How does a small helical protein grip a surface made mostly of loops, where oily side chains lie among charges and exposed backbone groups? It has to cover the greasy patches without burying polar atoms that have no partner. That is the problem facing an 88-residue minibinder against a thioredoxin-like fold domain-containing protein from Bacillota. Every structure and binding outcome here comes from computation, with nothing measured.

The target sequence: MNIKILGSQCAVSNYYQETVEKIAQSLNLTYTIEKIEDDEQLRRYAVYIGCLIGYCPGCNYVPRDSSADKYTPALVINGELKLHSCFPSDEIFIKLLSEYL

The starting binder: GLPVDIDALSEQEFKGAQQIALVQLKIFKRDNPENEKELSEAYKKLEKKVEKKGSKKERRKRFKELLEGLIDLMKTGDIEKFKKVLDQ

In the starting model, the binder's first helix runs across the target's Leu52, Ile53, Val12 and Tyr15, with salt bridges to target Arg64 and Glu18. Its third helix meets target Ile53, Tyr55 and Pro57. Each round edits the current lead, the best binder so far, beginning with this one.

## Round 1

How do threonine in place of Ile27 and leucine in place of Lys75 rate for predicted binding? Harmful, most likely, and both are dropped. Ile27, in the first helix, lies against target Ala11, Val12 and Tyr15, while Lys75, in the third, rests on target Tyr55. The variant cannot be placed reliably. Smaller, polar threonine may suit that oily patch poorly, but either edit could be responsible.

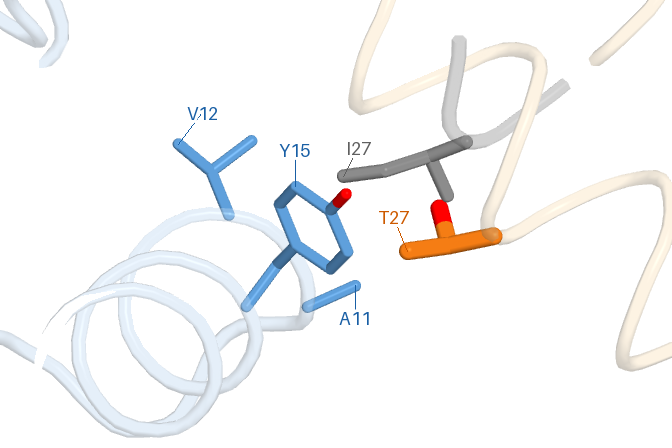
Threonine (orange) in place of the binder's Ile27 (gray), with target Ala11, Val12 and Tyr15 in blue. In every panel, a dashed line is a polar contact in that particular model; some don't hold up in repeat predictions, and the text doesn't count them.

## Round 2

Would you expect arginine in place of Ile20, with lysine in place of Glu41, to loosen the hold? Yes, the modelled hold loosens, so the lead stands. Ile20, in the first helix, covers target Leu52 and Ile53. Arginine keeps Ile53, trades Leu52 for target Val12 and hydrogen-bonds to the target's Gly50 backbone. A charge among oily residues is the likelier cost, since position 41, in the second helix, makes no lasting contact either way.

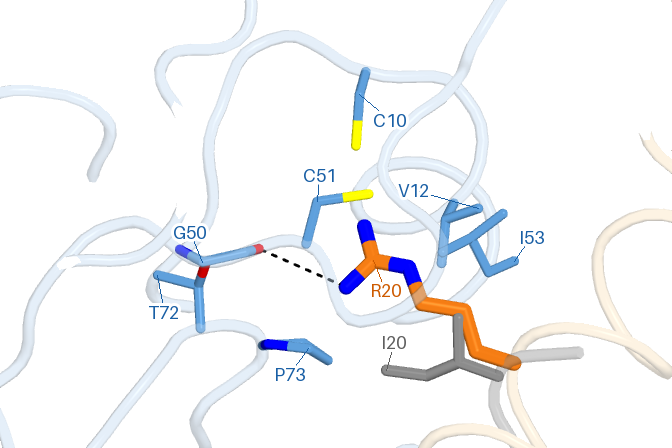
Arginine in place of Ile20, with target Cys10, Val12, Gly50, Cys51, Ile53, Thr72 and Pro73.

## Round 3

For predicted binding, is lysine in place of Arg30 an upgrade or a downgrade? Neither; it is a sideways move, and arginine stays. Arg30, in the first helix, leans on target Tyr15 and pairs with target Glu18. Lysine only grazes Glu18, while binder Ile20 picks up target Phe87, perhaps offsetting the loss.

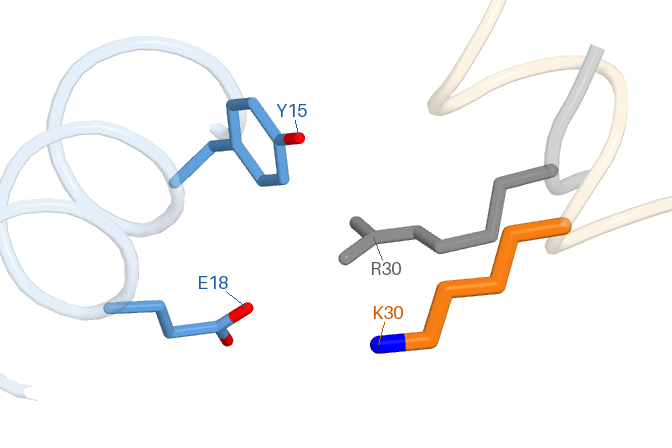
Lysine in place of Arg30, with target Tyr15 and Glu18.

## Round 4

Is threonine in place of Gln19 an upgrade over the current lead? No, predicted binding is about level, and glutamine remains. From the first helix, Gln19 just brushes target Phe87, whereas threonine settles against it. That closer contact brings no evident benefit.

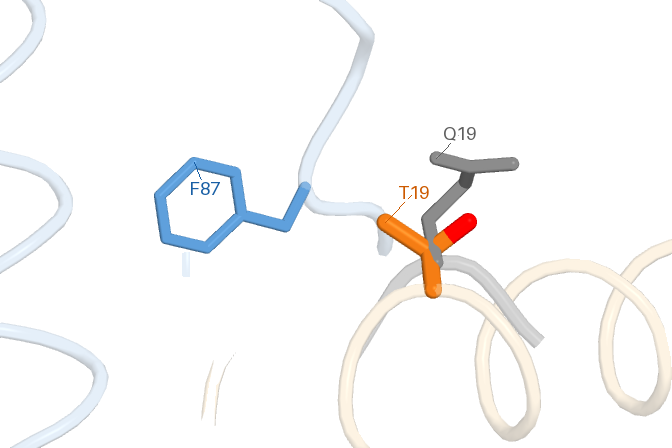
Threonine in place of Gln19, with target Phe87.

## Round 5

What do valine in place of Glu13 and tyrosine in place of Val23 do to predicted affinity? They lower it sharply and are discarded. In the lead's first helix, Glu13 touches target Leu52 and pairs with target Arg64, while Val23 sits against target Tyr15 and Phe87. No dependable arrangement emerges for the variant. Tyrosine may be too bulky here, though the two edits cannot be separated.

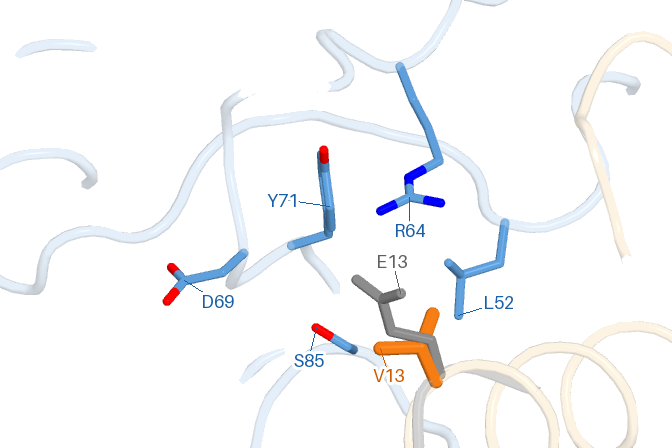
Valine in place of Glu13, laid onto the earlier design's pose, with target Leu52, Arg64, Asp69, Tyr71 and Ser85.

## Round 6

Does phenylalanine in place of Leu9, with threonine in place of Ile27, reduce the binder's hold? Yes, the predicted hold is reduced, and neither is kept. Leu9, in the opening loop, only skims target Leu52 and Arg64, while Ile27 covers target Ala11, Val12 and Tyr15. The variant's placement is uncertain. Threonine is common to this setback and round 1, which casts suspicion on it without isolating it.

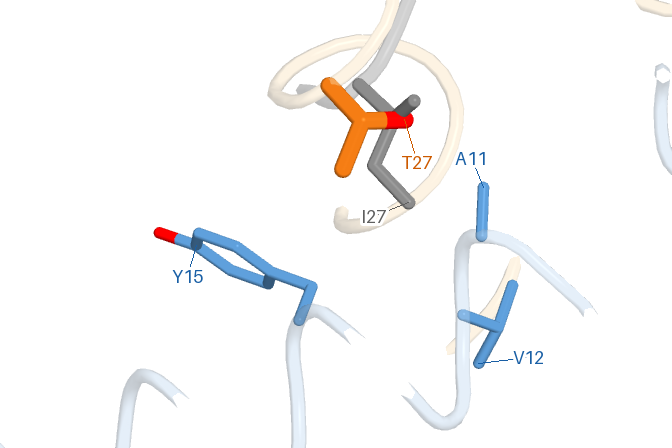
Threonine in place of Ile27, with target Ala11, Val12 and Tyr15.

## Round 7

How does glutamate in place of Arg30 rate for predicted binding? Neutral, most likely, so the lead is unchanged. The salt bridge to target Glu18 disappears and contact with target Tyr15 becomes faint, while binder Ile20 again gains target Phe87. Since even a reversed charge is tolerated, this bridge seems dispensable.

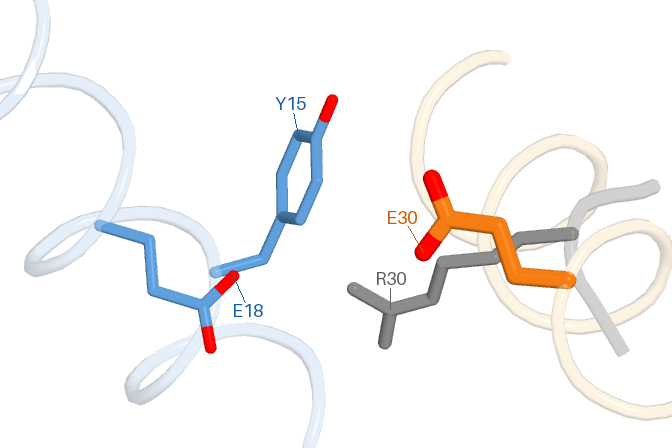
Glutamate in place of Arg30, with target Tyr15 and Glu18.

## Round 8

Would you expect serine in place of Pro3 and methionine in place of Leu9 to loosen the hold? No, they tighten it in the model, and both enter the current lead. In the opening loop, Pro3 rests on target Gly54, whereas serine hydrogen-bonds to its backbone. Flexible methionine lies against target Leu52, which leucine hardly reaches.

Elsewhere, binder Gln19 gains a hydrogen bond to the target's Phe87 backbone, and binder Ile20 gains target Pro73 and Phe87, although it and binder Val4 leave Leu52. The new backbone bonds plausibly help, but the credit belongs to the pair of edits.

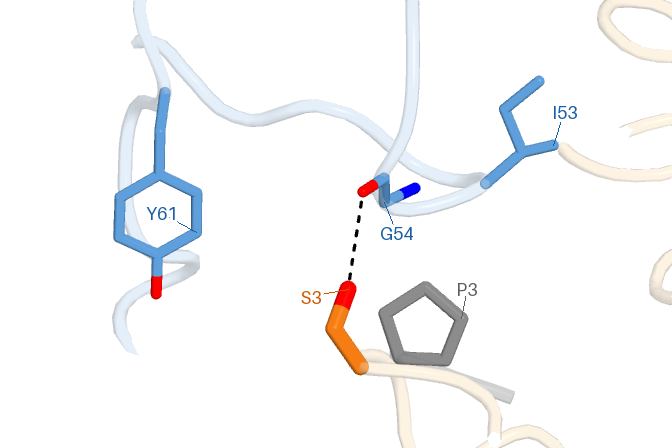
Serine in place of Pro3, with target Ile53, Gly54 and Tyr61.

## Round 9

Is isoleucine in place of Leu67, with glutamate in place of Lys75, an upgrade or a downgrade? A predicted downgrade, so both are left behind. These third-helix positions keep their respective target partners, Ile53 and Tyr55, and glutamate adds a hydrogen bond to Tyr55. However, binder Gln24 loses target Ile53, which may outweigh the added bond.

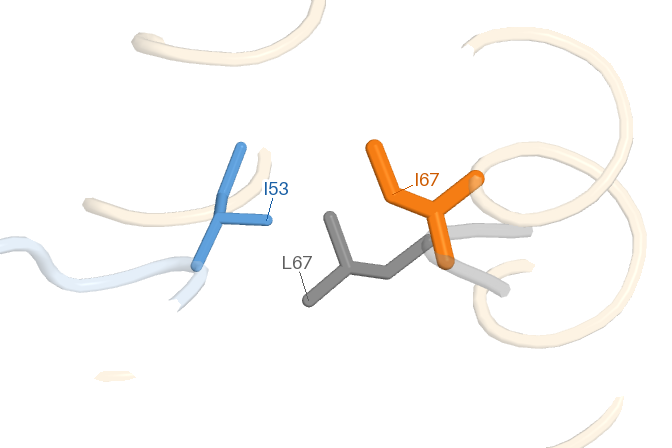
Isoleucine in place of Leu67, with target Ile53.

## Round 10

Is tyrosine in place of Met9, with leucine in place of Gln19, an upgrade over the current lead? No, it is a sideways move in predicted binding and is not adopted. Tyrosine keeps target Leu52 and hydrogen-bonds to its backbone. Leucine's side chain cannot make glutamine's bond to target Phe87, but touches that residue and neighboring Pro88. Binder Ile20 trades target Pro73 for Leu52, which binder Ala17 loses. Gains and losses appear to cancel.

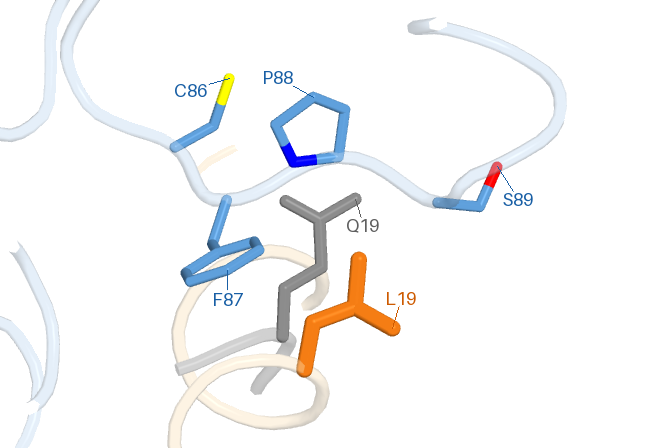
Leucine in place of Gln19, with target Cys86, Phe87, Pro88 and Ser89.

## Round 11

What does phenylalanine in place of both Ala21 and Gln24 do to predicted affinity? It lowers it greatly, and the lead stands. In the first helix, Ala21 scarcely meets target Ile53, while Gln24 fits against target Val12 and Ile53. The variant yields no trustworthy complex, possibly because two large rings overfill this space.

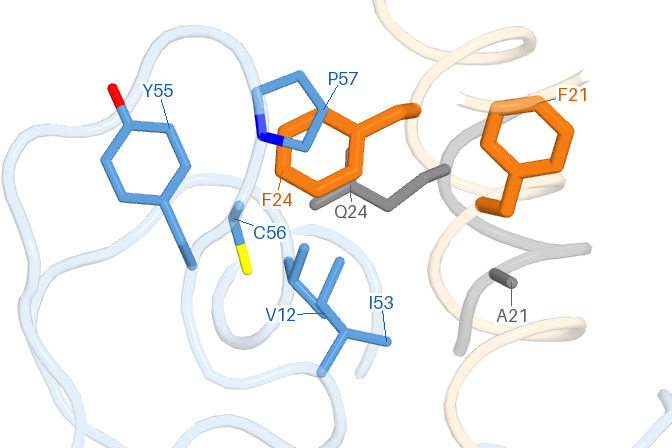
Phenylalanines in place of Ala21 and Gln24, with target Val12, Ile53, Tyr55, Cys56 and Pro57.

## Round 12

Does lysine in place of Glu13 reduce the binder's hold? No, the predicted hold becomes firmer, and lysine joins the current lead. It gives up the salt bridge with target Arg64, lies along target Asp69 and Tyr71, and hydrogen-bonds to the target's Ala68 backbone. A long, positive side chain probably suits this loop's acidic residue and backbone oxygen.

Meanwhile, binder Val4 trades target Ile53 for Leu52, binder Ile20 trades target Val12 for Leu52 and Cys86, and binder Ser3 loses its backbone bond.

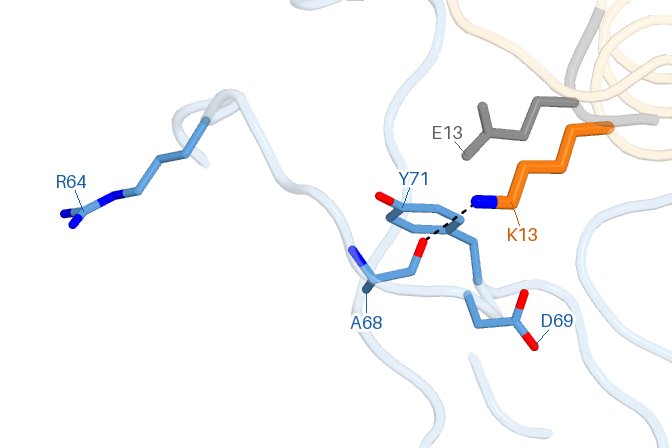
Lysine in place of Glu13, with target Arg64, Ala68, Asp69 and Tyr71.

## Round 13

How does glutamine in place of Ala17 rate for predicted binding? Very harmful, most likely, so alanine stays. Either residue touches target Leu52 from the first helix. With glutamine, though, binder Val4 loses Leu52, and binder Gln19 loses both its packing and its hydrogen bond with target Phe87. The longer side chain may keep the helix from seating closely.

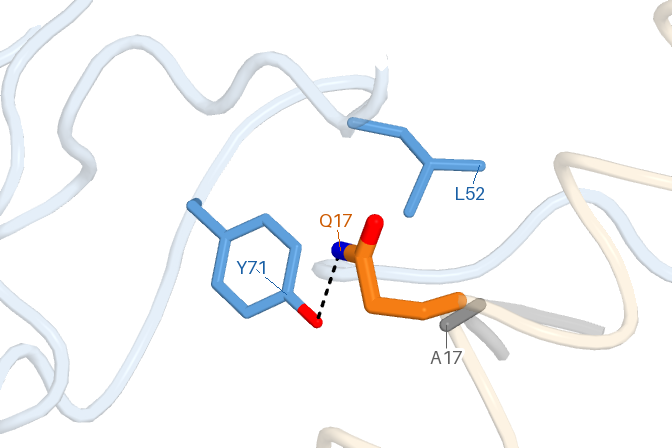
Glutamine in place of Ala17, with target Leu52 and Tyr71.

## Round 14

Would you expect phenylalanine in place of Ile27 to loosen the hold? Yes, the modelled hold loosens greatly, and isoleucine is retained. Ile27 fits against target Ala11, Val12 and Tyr15, while the variant has no convincing placement. Both side chains are hydrophobic, so size and shape seem to matter here.

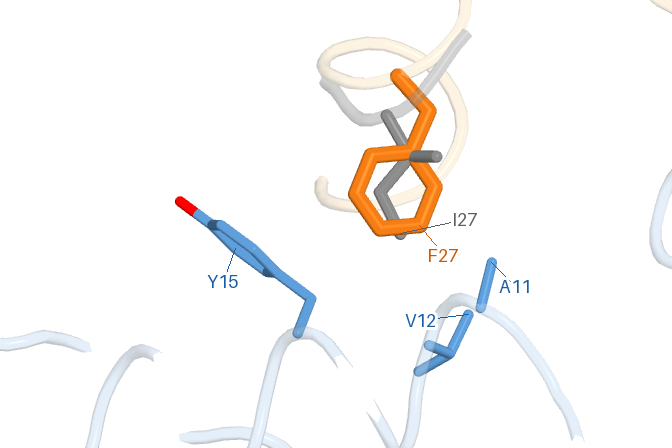
Phenylalanine in place of Ile27, with target Ala11, Val12 and Tyr15.

## Round 15

For predicted binding, is histidine in place of Gln12 an upgrade or a downgrade? An upgrade, and it is carried forward. Gln12, early in the first helix, hardly reaches target His84. Histidine hydrogen-bonds to that strand residue's backbone and rests on target Cys86, its ring apparently supplying both a polar partner and a packing surface.

Binder Ser3, Val4 and Met9 regain target Gly54, Ile53 and Leu52, respectively, while binder Ile20, Leu67 and Ile71 release target Cys86, Leu52 and Ile53.

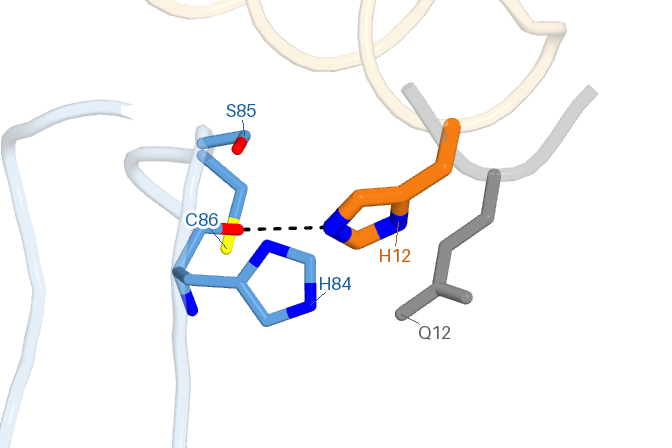
Histidine in place of Gln12, with target His84, Ser85 and Cys86.

## Round 16

Is valine in place of Ala17, with arginine in place of Lys75, an upgrade over the current lead? No, it is a large predicted downgrade, and both are dropped. Valine still touches target Leu52, but arginine loses lysine's contact with target Tyr55. The binder shifts: its Leu67 and Ile71 gain contacts, its Val4 and Met9 lose some, and its His12 loses the backbone bond. Crowding at position 17 would agree with round 13, though arginine may contribute.

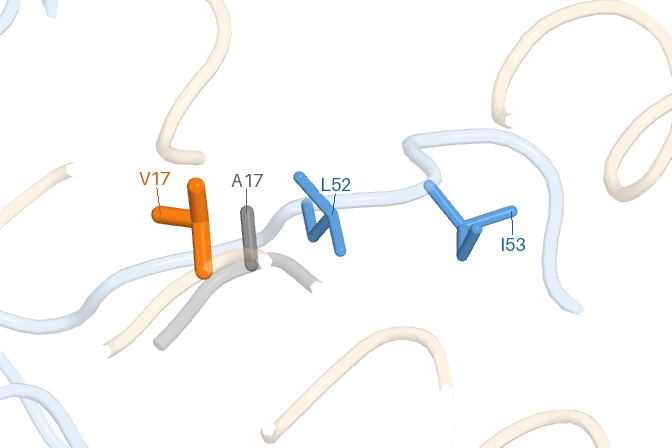
Valine in place of Ala17, with target Leu52 and Ile53.

## Round 17

What does asparagine in place of Gln19 do to predicted affinity? It lowers it steeply, so glutamine stays. Asparagine preserves the packing and backbone bond with target Phe87, yet binder His12 loses target His84 and Cys86, and binder Met9 loses target Leu52. Threonine and leucine are tolerated here in earlier leads lacking His12, so perhaps keeping the bond with a shorter amide pulls that histidine out of position.

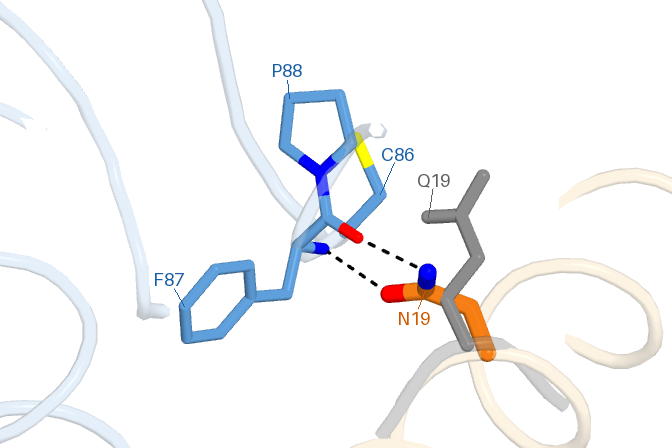
Asparagine in place of Gln19, with target Cys86, Phe87 and Pro88.

## What this target wants

The best design is the lead from round 15, which carries Ser3, Met9, His12 and Lys13. It is predicted to bind far better than the start, with a confidently modelled interface.

Its sequence: GLSVDIDAMSEHKFKGAQQIALVQLKIFKRDNPENEKELSEAYKKLEKKVEKKGSKKERRKRFKELLEGLIDLMKTGDIEKFKKVLDQ

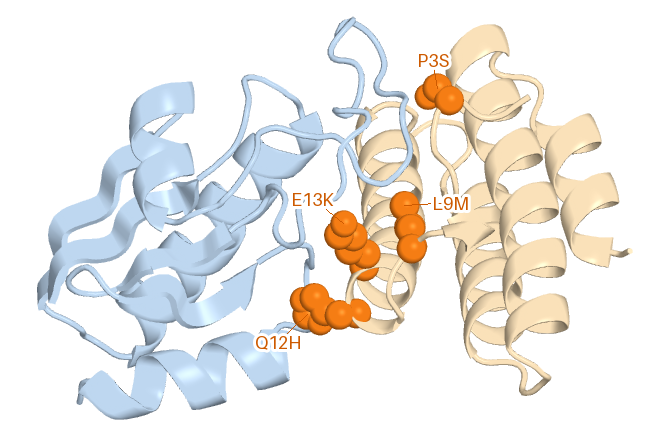
The whole final complex, with the target pale blue, the binder pale orange and side chains that differ from the start as orange spheres.

The predictions favor a closely fitted, mostly hydrophobic face on the binder's first helix. That means tiny Ala17 against target Leu52, aliphatic Ile20 against target Leu52 and Ile53, and moderately sized Val23 and Ile27 around target Tyr15, with Gln24 alongside. The binder's third helix adds Leu67, Ile71, Met74 and Lys75 over target Ile53, Tyr55 and Pro57.

Around this core, they favor polar residues that reach the target's backbone: binder His12 to His84, Lys13 to Ala68 and Gln19 to Phe87. Binder Ser3, bonded to target Gly54, and Met9, against target Leu52, are favored as a pair. Charge at binder position 30 appears to matter little.

The predictions argue most directly against enlarging binder Ala17, replacing Ile27 with phenylalanine, or shortening Gln19 to asparagine. Paired edits also caution against a charge at 20, threonine at 27 and large rings at 21, 23 or 24. An edit can keep its own contacts and still disturb distant ones, so judge it across the whole interface.